# Mutating an antibody Fv against a CPXCG motif-containing protein

The target is a CPXCG motif-containing cysteine-rich protein from Alteromonadaceae.

Target sequence: MLKPAYLEYRCPRCGFINAIARDTVIDMYKEQLEDCQHCQQKLEIIAANGINDKINLIVFEQDDYAK

Starting Fv, with heavy (HC) and light (LC) chains each numbered sequentially: VH: QVQLVQSGAEVKKPGSSVKVSCKASGYTSRLKVIEWVRQAPGQGLEWMGIILFAGSITDYNQRFKGRVTITADESTSTAYMELSSLRSEDTAVYYCARLLPRKPKAIALWGQGTLVTVSS VL: DIVMTQTPLSLSVTPGQPASISCRSSQSVVRSDGRNKLHWYLQKPGQSPQLLIYEASNRFSGVPDRFSGSGSGTDFTLKISRVEAEDVGVYYCMQDFQVPATFGQGTKLEIK

Modelled complex:
Amino acid sequence: MLKPAYLEYRCPRCGFINAIARDTVIDMYKEQLEDCQHCQQKLEIIAANGINDKINLIVFEQDDYAK
Amino acid sequence: QVQLVQSGAEVKKPGSSVKVSCKASGYTSRLKVIEWVRQAPGQGLEWMGIILFAGSITDYNQRFKGRVTITADESTSTAYMELSSLRSEDTAVYYCARLLPRKPKAIALWGQGTLVTVSS
Amino acid sequence: DIVMTQTPLSLSVTPGQPASISCRSSQSVVRSDGRNKLHWYLQKPGQSPQLLIYEASNRFSGVPDRFSGSGSGTDFTLKISRVEAEDVGVYYCMQDFQVPATFGQGTKLEIK
Repeated sequence: MLKPAYLEYRCPRCGFINAIARDTVIDMYKEQLEDCQHCQQKLEIIAANGINDKINLIVFEQDDYAK
Repeated sequence: QVQLVQSGAEVKKPGSSVKVSCKASGYTSRLKVIEWVRQAPGQGLEWMGIILFAGSITDYNQRFKGRVTITADESTSTAYMELSSLRSEDTAVYYCARLLPRKPKAIALWGQGTLVTVSS
Repeated sequence: DIVMTQTPLSLSVTPGQPASISCRSSQSVVRSDGRNKLHWYLQKPGQSPQLLIYEASNRFSGVPDRFSGSGSGTDFTLKISRVEAEDVGVYYCMQDFQVPATFGQGTKLEIK
């Protein structure tokens, strides 16, 4: 099995396991916004390099707007 | 407002190391990302590397091949760039920089710069 | 690495006249969603760089509307419709499509 077509992440608010297509995270180190499929919480997601060519998804609830 | 404040100018001898700090104040997101760019006198801009504070995840311009190390301290919101085995060609202003929280998804905020002079 | 090539490297402009700066990348810098990862910066004398245009054509907050950007893929242009004295400095294009990010050589704009 090469690389998965989708990456999974857990919503930090409700715990639901969400999926995002691998090719949509190609803009590495740049935050993007997603809505949790279950609770609709706005999430900030950033892709970063992991070990052995893996992609780490770092996910937080959208905390605040620019001040 | 988000601000990037860098440590002061340094004078170094060839073969030594320098560590420049960049304190990011006013951050409202847990997704802190700092990039480092340098500029030799009278020359253009050269990207050095990037750090995501969460997990201390880095990526580097291979041109510096193991001489640059970027670190971060999340408790103080401070990133550090260390350049080792200094040469006179490393004389430059070193900038830290970052994106704003939502847009423009490009470097939009720059520190004031730190002059590092390498001379015998 | 993606090589960014700017032309001209130097530009001398009479106040009130237009200016145009070209940037060419050695390979495409457009994402699959159509976003061009090409940005323009101005470095005024003695200052840190400042963002002017992001993703080829979007003016950053506070940037006067006399600045505009266009292009896609590998060929990009920054235009200043009416150059003012405060526009002097060095203009850089920059790609963040892939690591390492790279800058053009810069275009120095002077008032003649």

All structures and effects on binding described here are computed rather than measured.

## 1. HC L52Y/L99S

Problem: What happens when leucines in CDR-H2 and CDR-H3 become tyrosine and serine?

Solution: Predicted affinity falls, so the starting design remains the reference. There, HC L52 rests against target I46 and HC L99 against target K30. The mutant cannot be placed reliably, so crowding by tyrosine and lost packing with serine are only possible explanations.

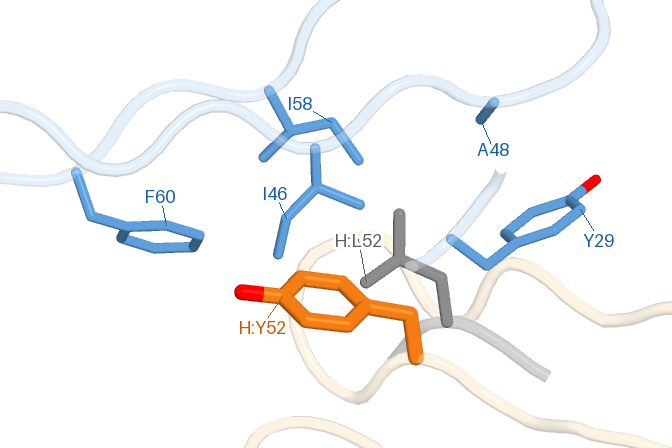
HC L52Y near target Y29, I46 and I58, with the old side chain gray, the new one orange and target residues blue. These views use one predicted model apiece and draw its polar contacts as dashes; the text goes by what most predictions agree on, which may be fewer bonds.

## 2. HC I57P/LC D96E

Problem: How do a proline in CDR-H2 and a longer acid in CDR-L3 fare?

Solution: Predicted affinity is about the same, and the reference stays. HC P57 keeps isoleucine's contact with target A48 but loses Y29. LC E96 preserves the salt bridge to target K30, though not the packing. New salt bridges from HC K32 to target E31 and E44 may offset these losses.

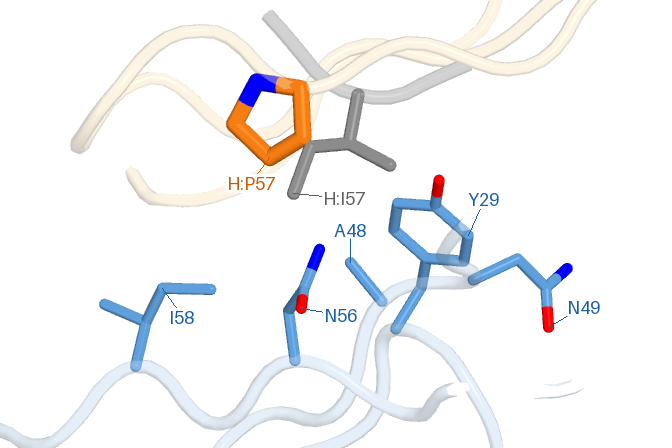
HC I57P beside target Y29, A48 and I58.

## 3. HC T28E/L52W

Problem: What follows from glutamate in CDR-H1 and tryptophan in CDR-H2?

Solution: The mutant is predicted to bind far more weakly and is discarded. HC T28 has no lasting target contact, whereas HC L52 meets target I46. An oversized ring at position 52 is a plausible cause, but there is no dependable pose to confirm it.

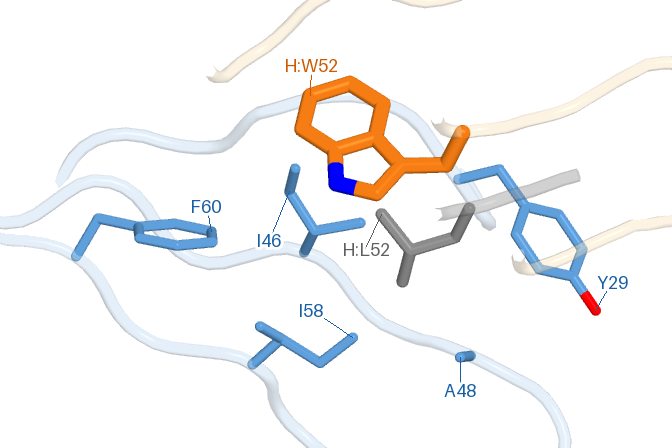
HC L52W among target Y29, I46, I58 and F60.

## 4. HC L52Y/LC D96E

Problem: How do these two earlier mutations behave together?

Solution: They underperform badly in silico, leaving the reference unchanged. The original residues contact target I46 and K30, respectively, but the mutant's placement is uncertain. Since LC D96E is tolerated in mutant 2, suspicion falls on the tyrosine.

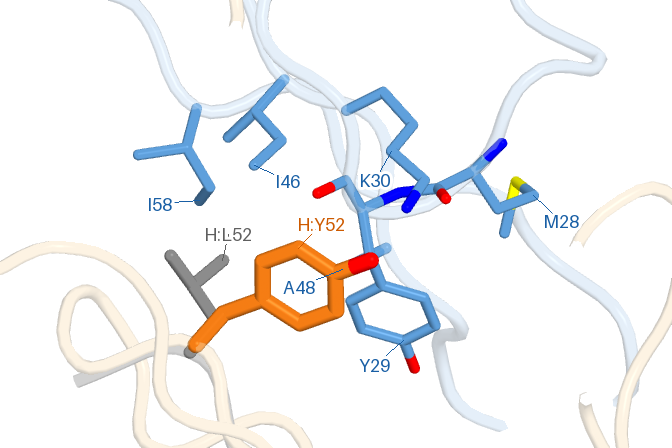
HC L52Y laid onto the earlier design's pose, near target Y29, I46 and I58.

## 5. HC L31Y/L99I

Problem: What do tyrosine in CDR-H1 and isoleucine in CDR-H3 change?

Solution: The modelled interaction is about as strong as before, and neither mutation is kept. HC L31 lies against target E44, I46 and F60, while tyrosine retains I46 and hydrogen-bonds to the target Y29 backbone. HC I99, similar to leucine in size and chemistry, still meets target K30.

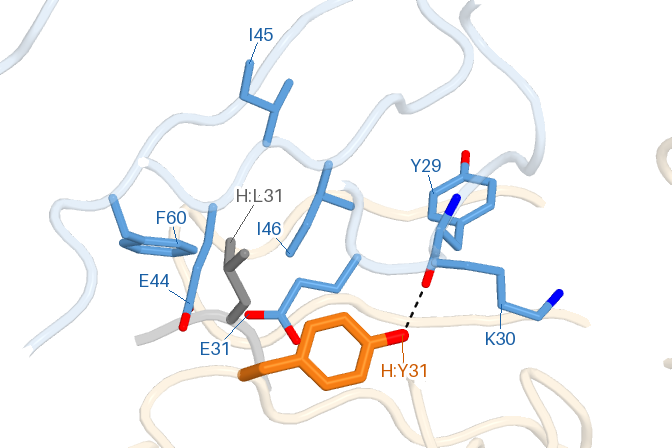
HC L31Y with target Y29, E44, I46 and F60.

## 6. HC K105Y/LC R31S

Problem: What if basic residues in CDR-H3 and CDR-L1 become neutral?

Solution: The pair is predicted to weaken binding and is dropped. In the reference, HC K105 hydrogen-bonds to the target E31 backbone, while LC R31 lies along target I26 and D27 and forms a salt bridge with D27. Either loss could matter, but the mutant's contacts are unresolved.

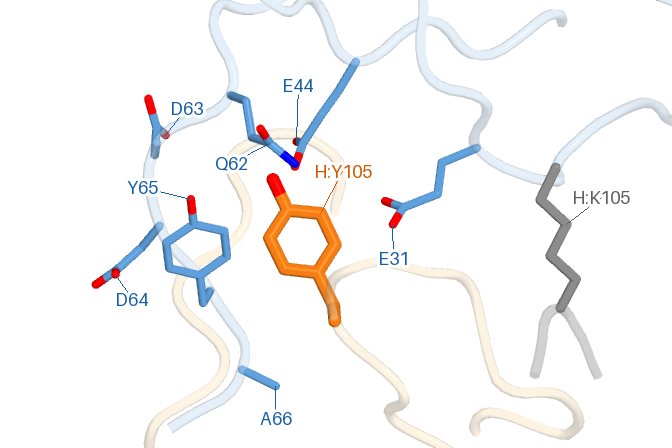
HC K105Y laid onto the earlier design's pose, near target E31, E44 and Y65.

## 7. HC P101Q/LC V29L

Problem: What comes of glutamine in CDR-H3 and leucine in CDR-L1?

Solution: Predicted affinity rises sharply, and this mutant becomes the reference. Direct contacts do not explain it: before and after, HC 101 only grazes target E31 and LC 29 has no stable partner.

The pose shifts, however. HC I57 reaches target I58, HC L99 leaves target K30, and HC R98 hydrogen-bonds to the target Y29 backbone despite approaching the positive K30. Removing proline may let CDR-H3 rearrange, but the two mutations' effects cannot be separated.

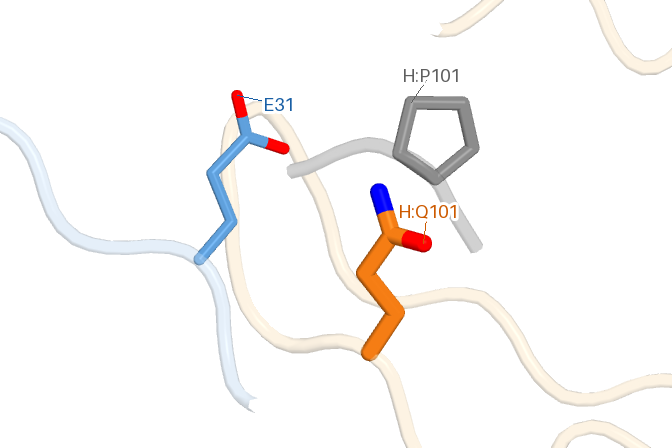
HC P101Q near target E31, with the old binder laid onto the new pose.

## 8. HC I57T/LC R31E

Problem: How does the reference respond to threonine in CDR-H2 and a charge reversal in CDR-L1?

Solution: The modelled interaction gets weaker, so the reference holds. HC I57 contacts target A48, N49 and I58, but in a shifted pose the smaller, polar threonine merely brushes A48. LC E31 touches target I26 but replaces the D27 salt bridge with a likely repulsion. Both changes may contribute.

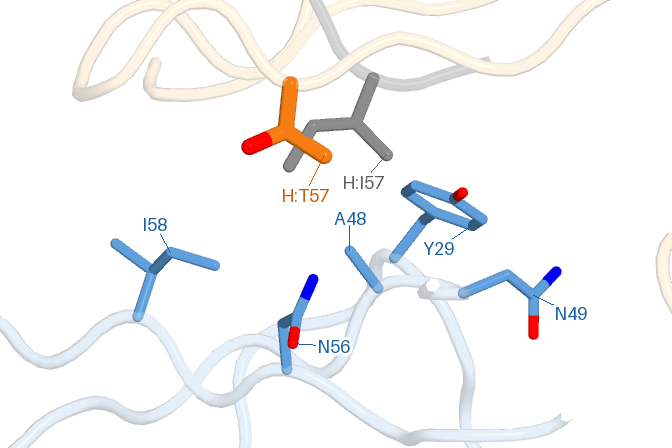
HC I57T near target A48, N49 and I58.

## 9. LC R31S/K37R

Problem: What happens if CDR-L1 loses an arginine at one position and gains one at another?

Solution: This mutant is predicted to bind more weakly and is set aside. LC R37 keeps lysine's salt bridge to target D27, but the short, neutral LC S31 loses its own. Arginine at 37 apparently cannot make up the difference.

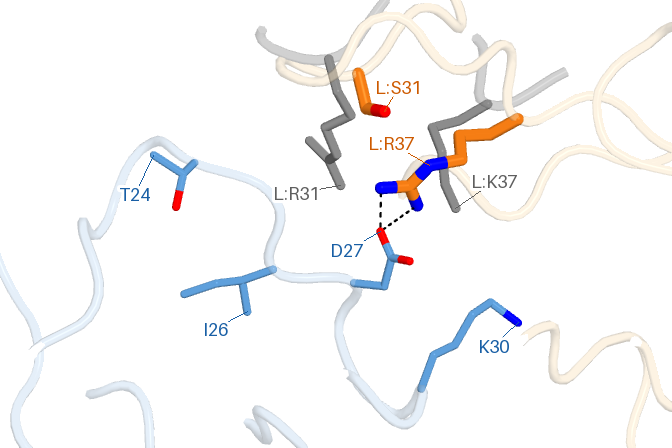
LC R31S/K37R with target I26, D27 and K30.

## 10. HC L52R/LC R35Y

Problem: What is the effect of adding a charge to CDR-H2 and removing one from CDR-L1?

Solution: Predicted affinity falls steeply, and the reference stands. HC L52 sits against hydrophobic target I46 and I58, probably a poor setting for a charge. Tyrosine also cannot reproduce the salt bridge from LC R35 to target D27. Without a trustworthy pose, both explanations remain inferences.

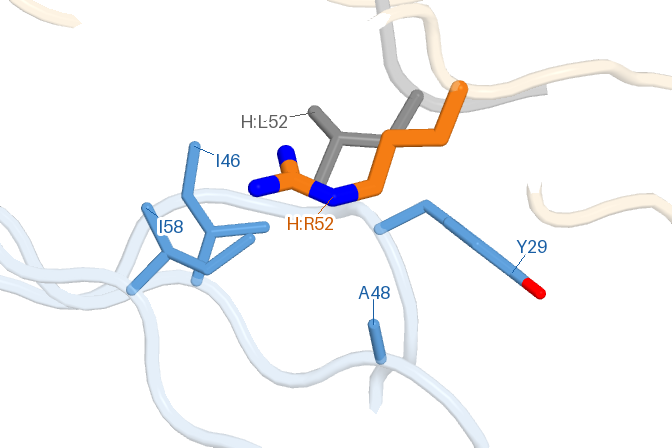
HC L52R near target Y29, I46 and I58.

## 11. HC R30W/T58Y

Problem: Do aromatic residues in CDR-H1 and CDR-H2 alter the prediction?

Solution: The mutant performs much like the reference in silico and is not adopted. HC R30 contacts target F60, D64 and Y65, whereas W30, in a shifted pose, meets D63 and Y65 and forms a backbone hydrogen bond to D63. HC 58 loses its faint contacts, and HC L31 leaves target E44, I46 and F60. Gains and losses seem to cancel.

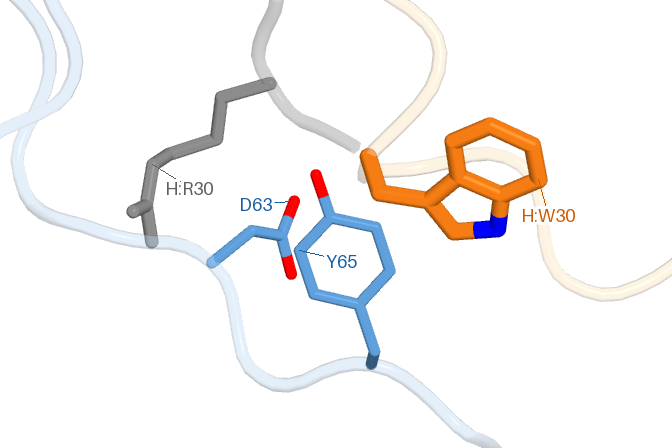
HC R30W near target D63 and Y65, with the old binder laid onto the new pose.

## 12. LC R31S/D33N

Problem: What if CDR-L1 gives up both a positive and a negative charge?

Solution: The change is predicted to weaken binding and is not kept. LC S31 again loses the salt bridge to target D27, and LC N33 loses a glancing contact with target T24. The resemblance to mutant 9 suggests that serine is too small to serve here.

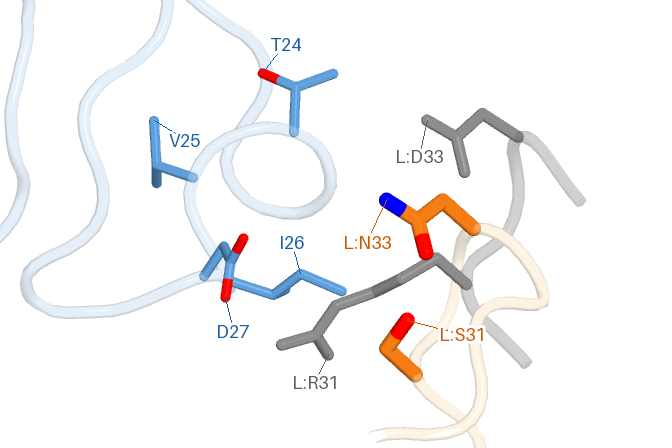
LC R31S/D33N beside target T24, I26 and D27.

## 13. HC S29I/R98F

Problem: How do hydrophobic replacements in CDR-H1 and CDR-H3 perform?

Solution: Predicted affinity hardly moves, and the reference is retained. HC 29 trades a marginal contact with target E31 for one with Y65. HC F98 loses arginine's hydrogen bond to the target Y29 backbone, but also its charge near target K30. As the pose shifts, HC K32 forms salt bridges with target E31 and E44, perhaps compensating.

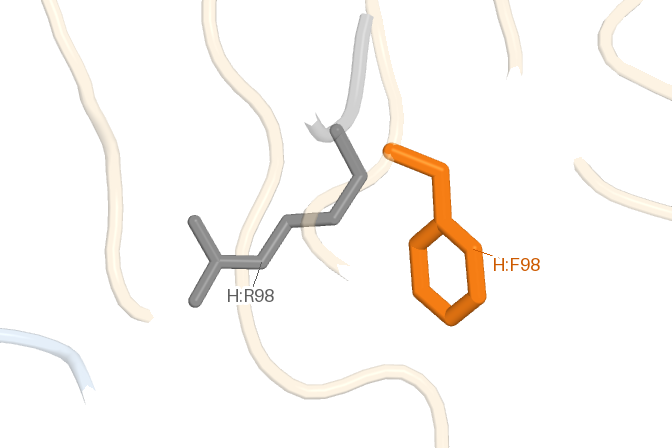
HC R98F, with the old binder laid onto the new pose and no target residue close enough to draw.

## 14. HC R30L/V33Y

Problem: What do leucine and tyrosine do together in CDR-H1?

Solution: They underperform in silico, so the reference continues. HC L30 retains target Y65 but loses F60 and D64. HC Y33, like valine, only skims the surface around target Y29 and I46. HC L31 loses its packing as the pose moves, but that also occurs in neutral mutants, so the cause is unclear.

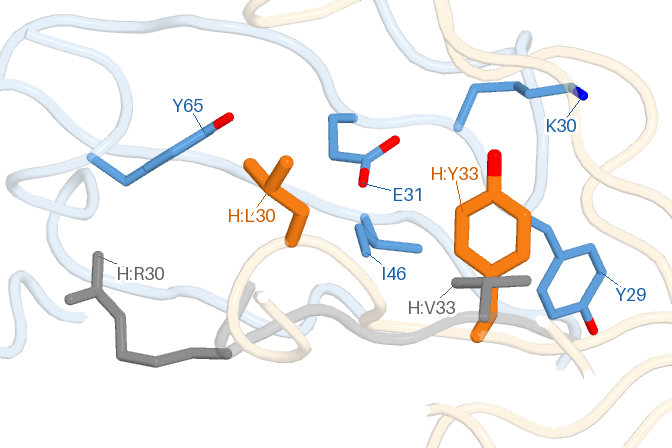
HC R30L/V33Y near target Y29, E31, I46 and Y65, with the old binder laid onto the new pose.

## 15. LC R31F/D33T

Problem: What happens with phenylalanine and threonine at these CDR-L1 positions?

Solution: The mutant is predicted to bind about as tightly, and the reference stays. LC T33 loses the light touch on target T24. LC F31 gives up the salt bridge but lies against target I26 and D27. This packing, which serine lacks, may substitute for the charge pair.

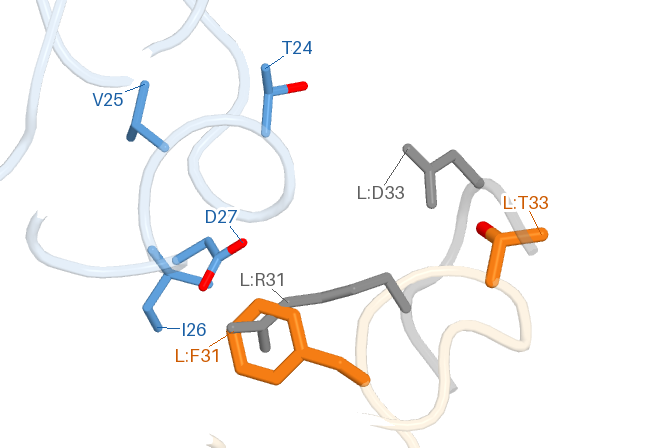
LC R31F/D33T beside target T24, I26 and D27.

## 16. HC T28I/LC P100Q

Problem: What results from isoleucine in CDR-H1 and glutamine in CDR-L3?

Solution: The modelled interaction gets stronger, making this mutant the reference. Neither new residue holds a target contact, and of the originals only HC T28 grazes the target, at Y65. In the shifted pose, HC K32 forms a salt bridge with target E44 and meets I46 and F60, taking over contacts from HC R30 and L31. Similar exchanges occur in mutants that do not improve, so this is at most a partial explanation.

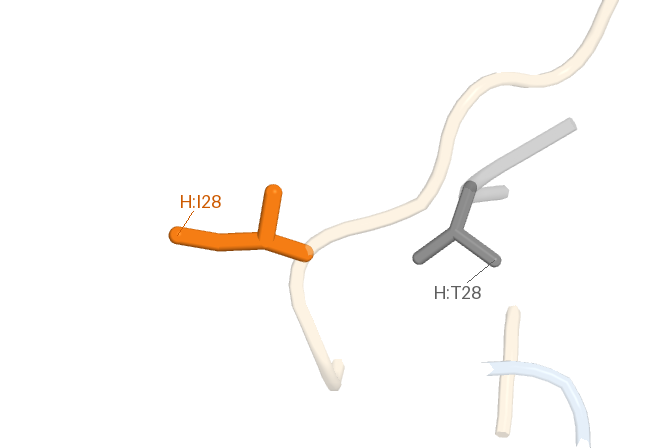
HC T28I, with the old binder laid onto the new pose and no target residue close enough to draw.

## 17. HC V33Y/L52I

Problem: How does tyrosine in CDR-H1 combine with leucine's isomer in CDR-H2?

Solution: Predicted affinity falls greatly, and the reference is kept. HC Y33 replaces valine's faint contacts with packing against target E31 and I46 and a hydrogen bond to E31. HC I52 keeps target Y29 and I58 but loses I46. Meanwhile, HC I57, D59 and R98 lose interactions with target Y29, which may outweigh the new bond. Either mutation could be responsible.

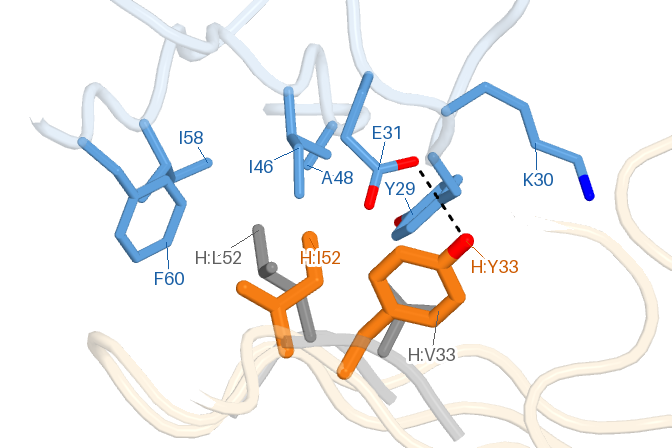
HC V33Y/L52I among target Y29, E31, I46 and I58.

## The resulting design

The best design overall is mutant 16, which carries HC T28I/P101Q and LC V29L/P100Q and is predicted to bind far more tightly than the starting Fv.

Final sequence: VH: QVQLVQSGAEVKKPGSSVKVSCKASGYISRLKVIEWVRQAPGQGLEWMGIILFAGSITDYNQRFKGRVTITADESTSTAYMELSSLRSEDTAVYYCARLLQRKPKAIALWGQGTLVTVSS VL: DIVMTQTPLSLSVTPGQPASISCRSSQSLVRSDGRNKLHWYLQKPGQSPQLLIYEASNRFSGVPDRFSGSGSGTDFTLKISRVEAEDVGVYYCMQDFQVQATFGQGTKLEIK

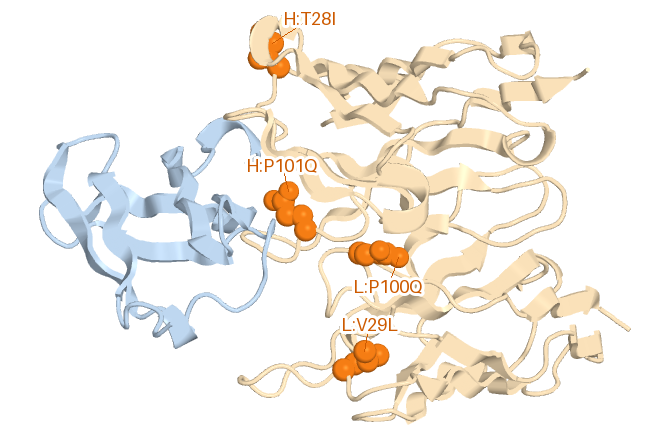
The whole final complex, with the target pale blue, the binder pale orange and side chains that differ from the start as orange spheres.

## What this target wants

The predictions favor aliphatic CDR-H2 side chains on the hydrophobic surface formed by target Y29, I46, A48 and I58. HC I50, L52 and I57 cover it in the confidently modelled final complex. Leucine is the safest choice at HC 52: every mutant with tyrosine, tryptophan, arginine or even isoleucine there underperforms, although each carries another mutation.

Around this patch, the models favor complementary charges. LC R31, R35 and K37 pair with target D27, LC D96 with target K30, HC K32 with target E44, and HC R98 with target E31. LC 31 seems to need a substantial side chain, with arginine or phenylalanine preferred to serine or glutamate. Tyrosine at HC 33 is also best avoided, since both mutants containing it have lower predicted affinity.

Both predicted gains come from pairs that replace a CDR3 proline with glutamine and enlarge a CDR1 residue to leucine or isoleucine, at positions with little or no target contact. The predictions thus favor preserving the hydrophobic center and its surrounding salt bridges while varying loop residues that may adjust how the Fv sits.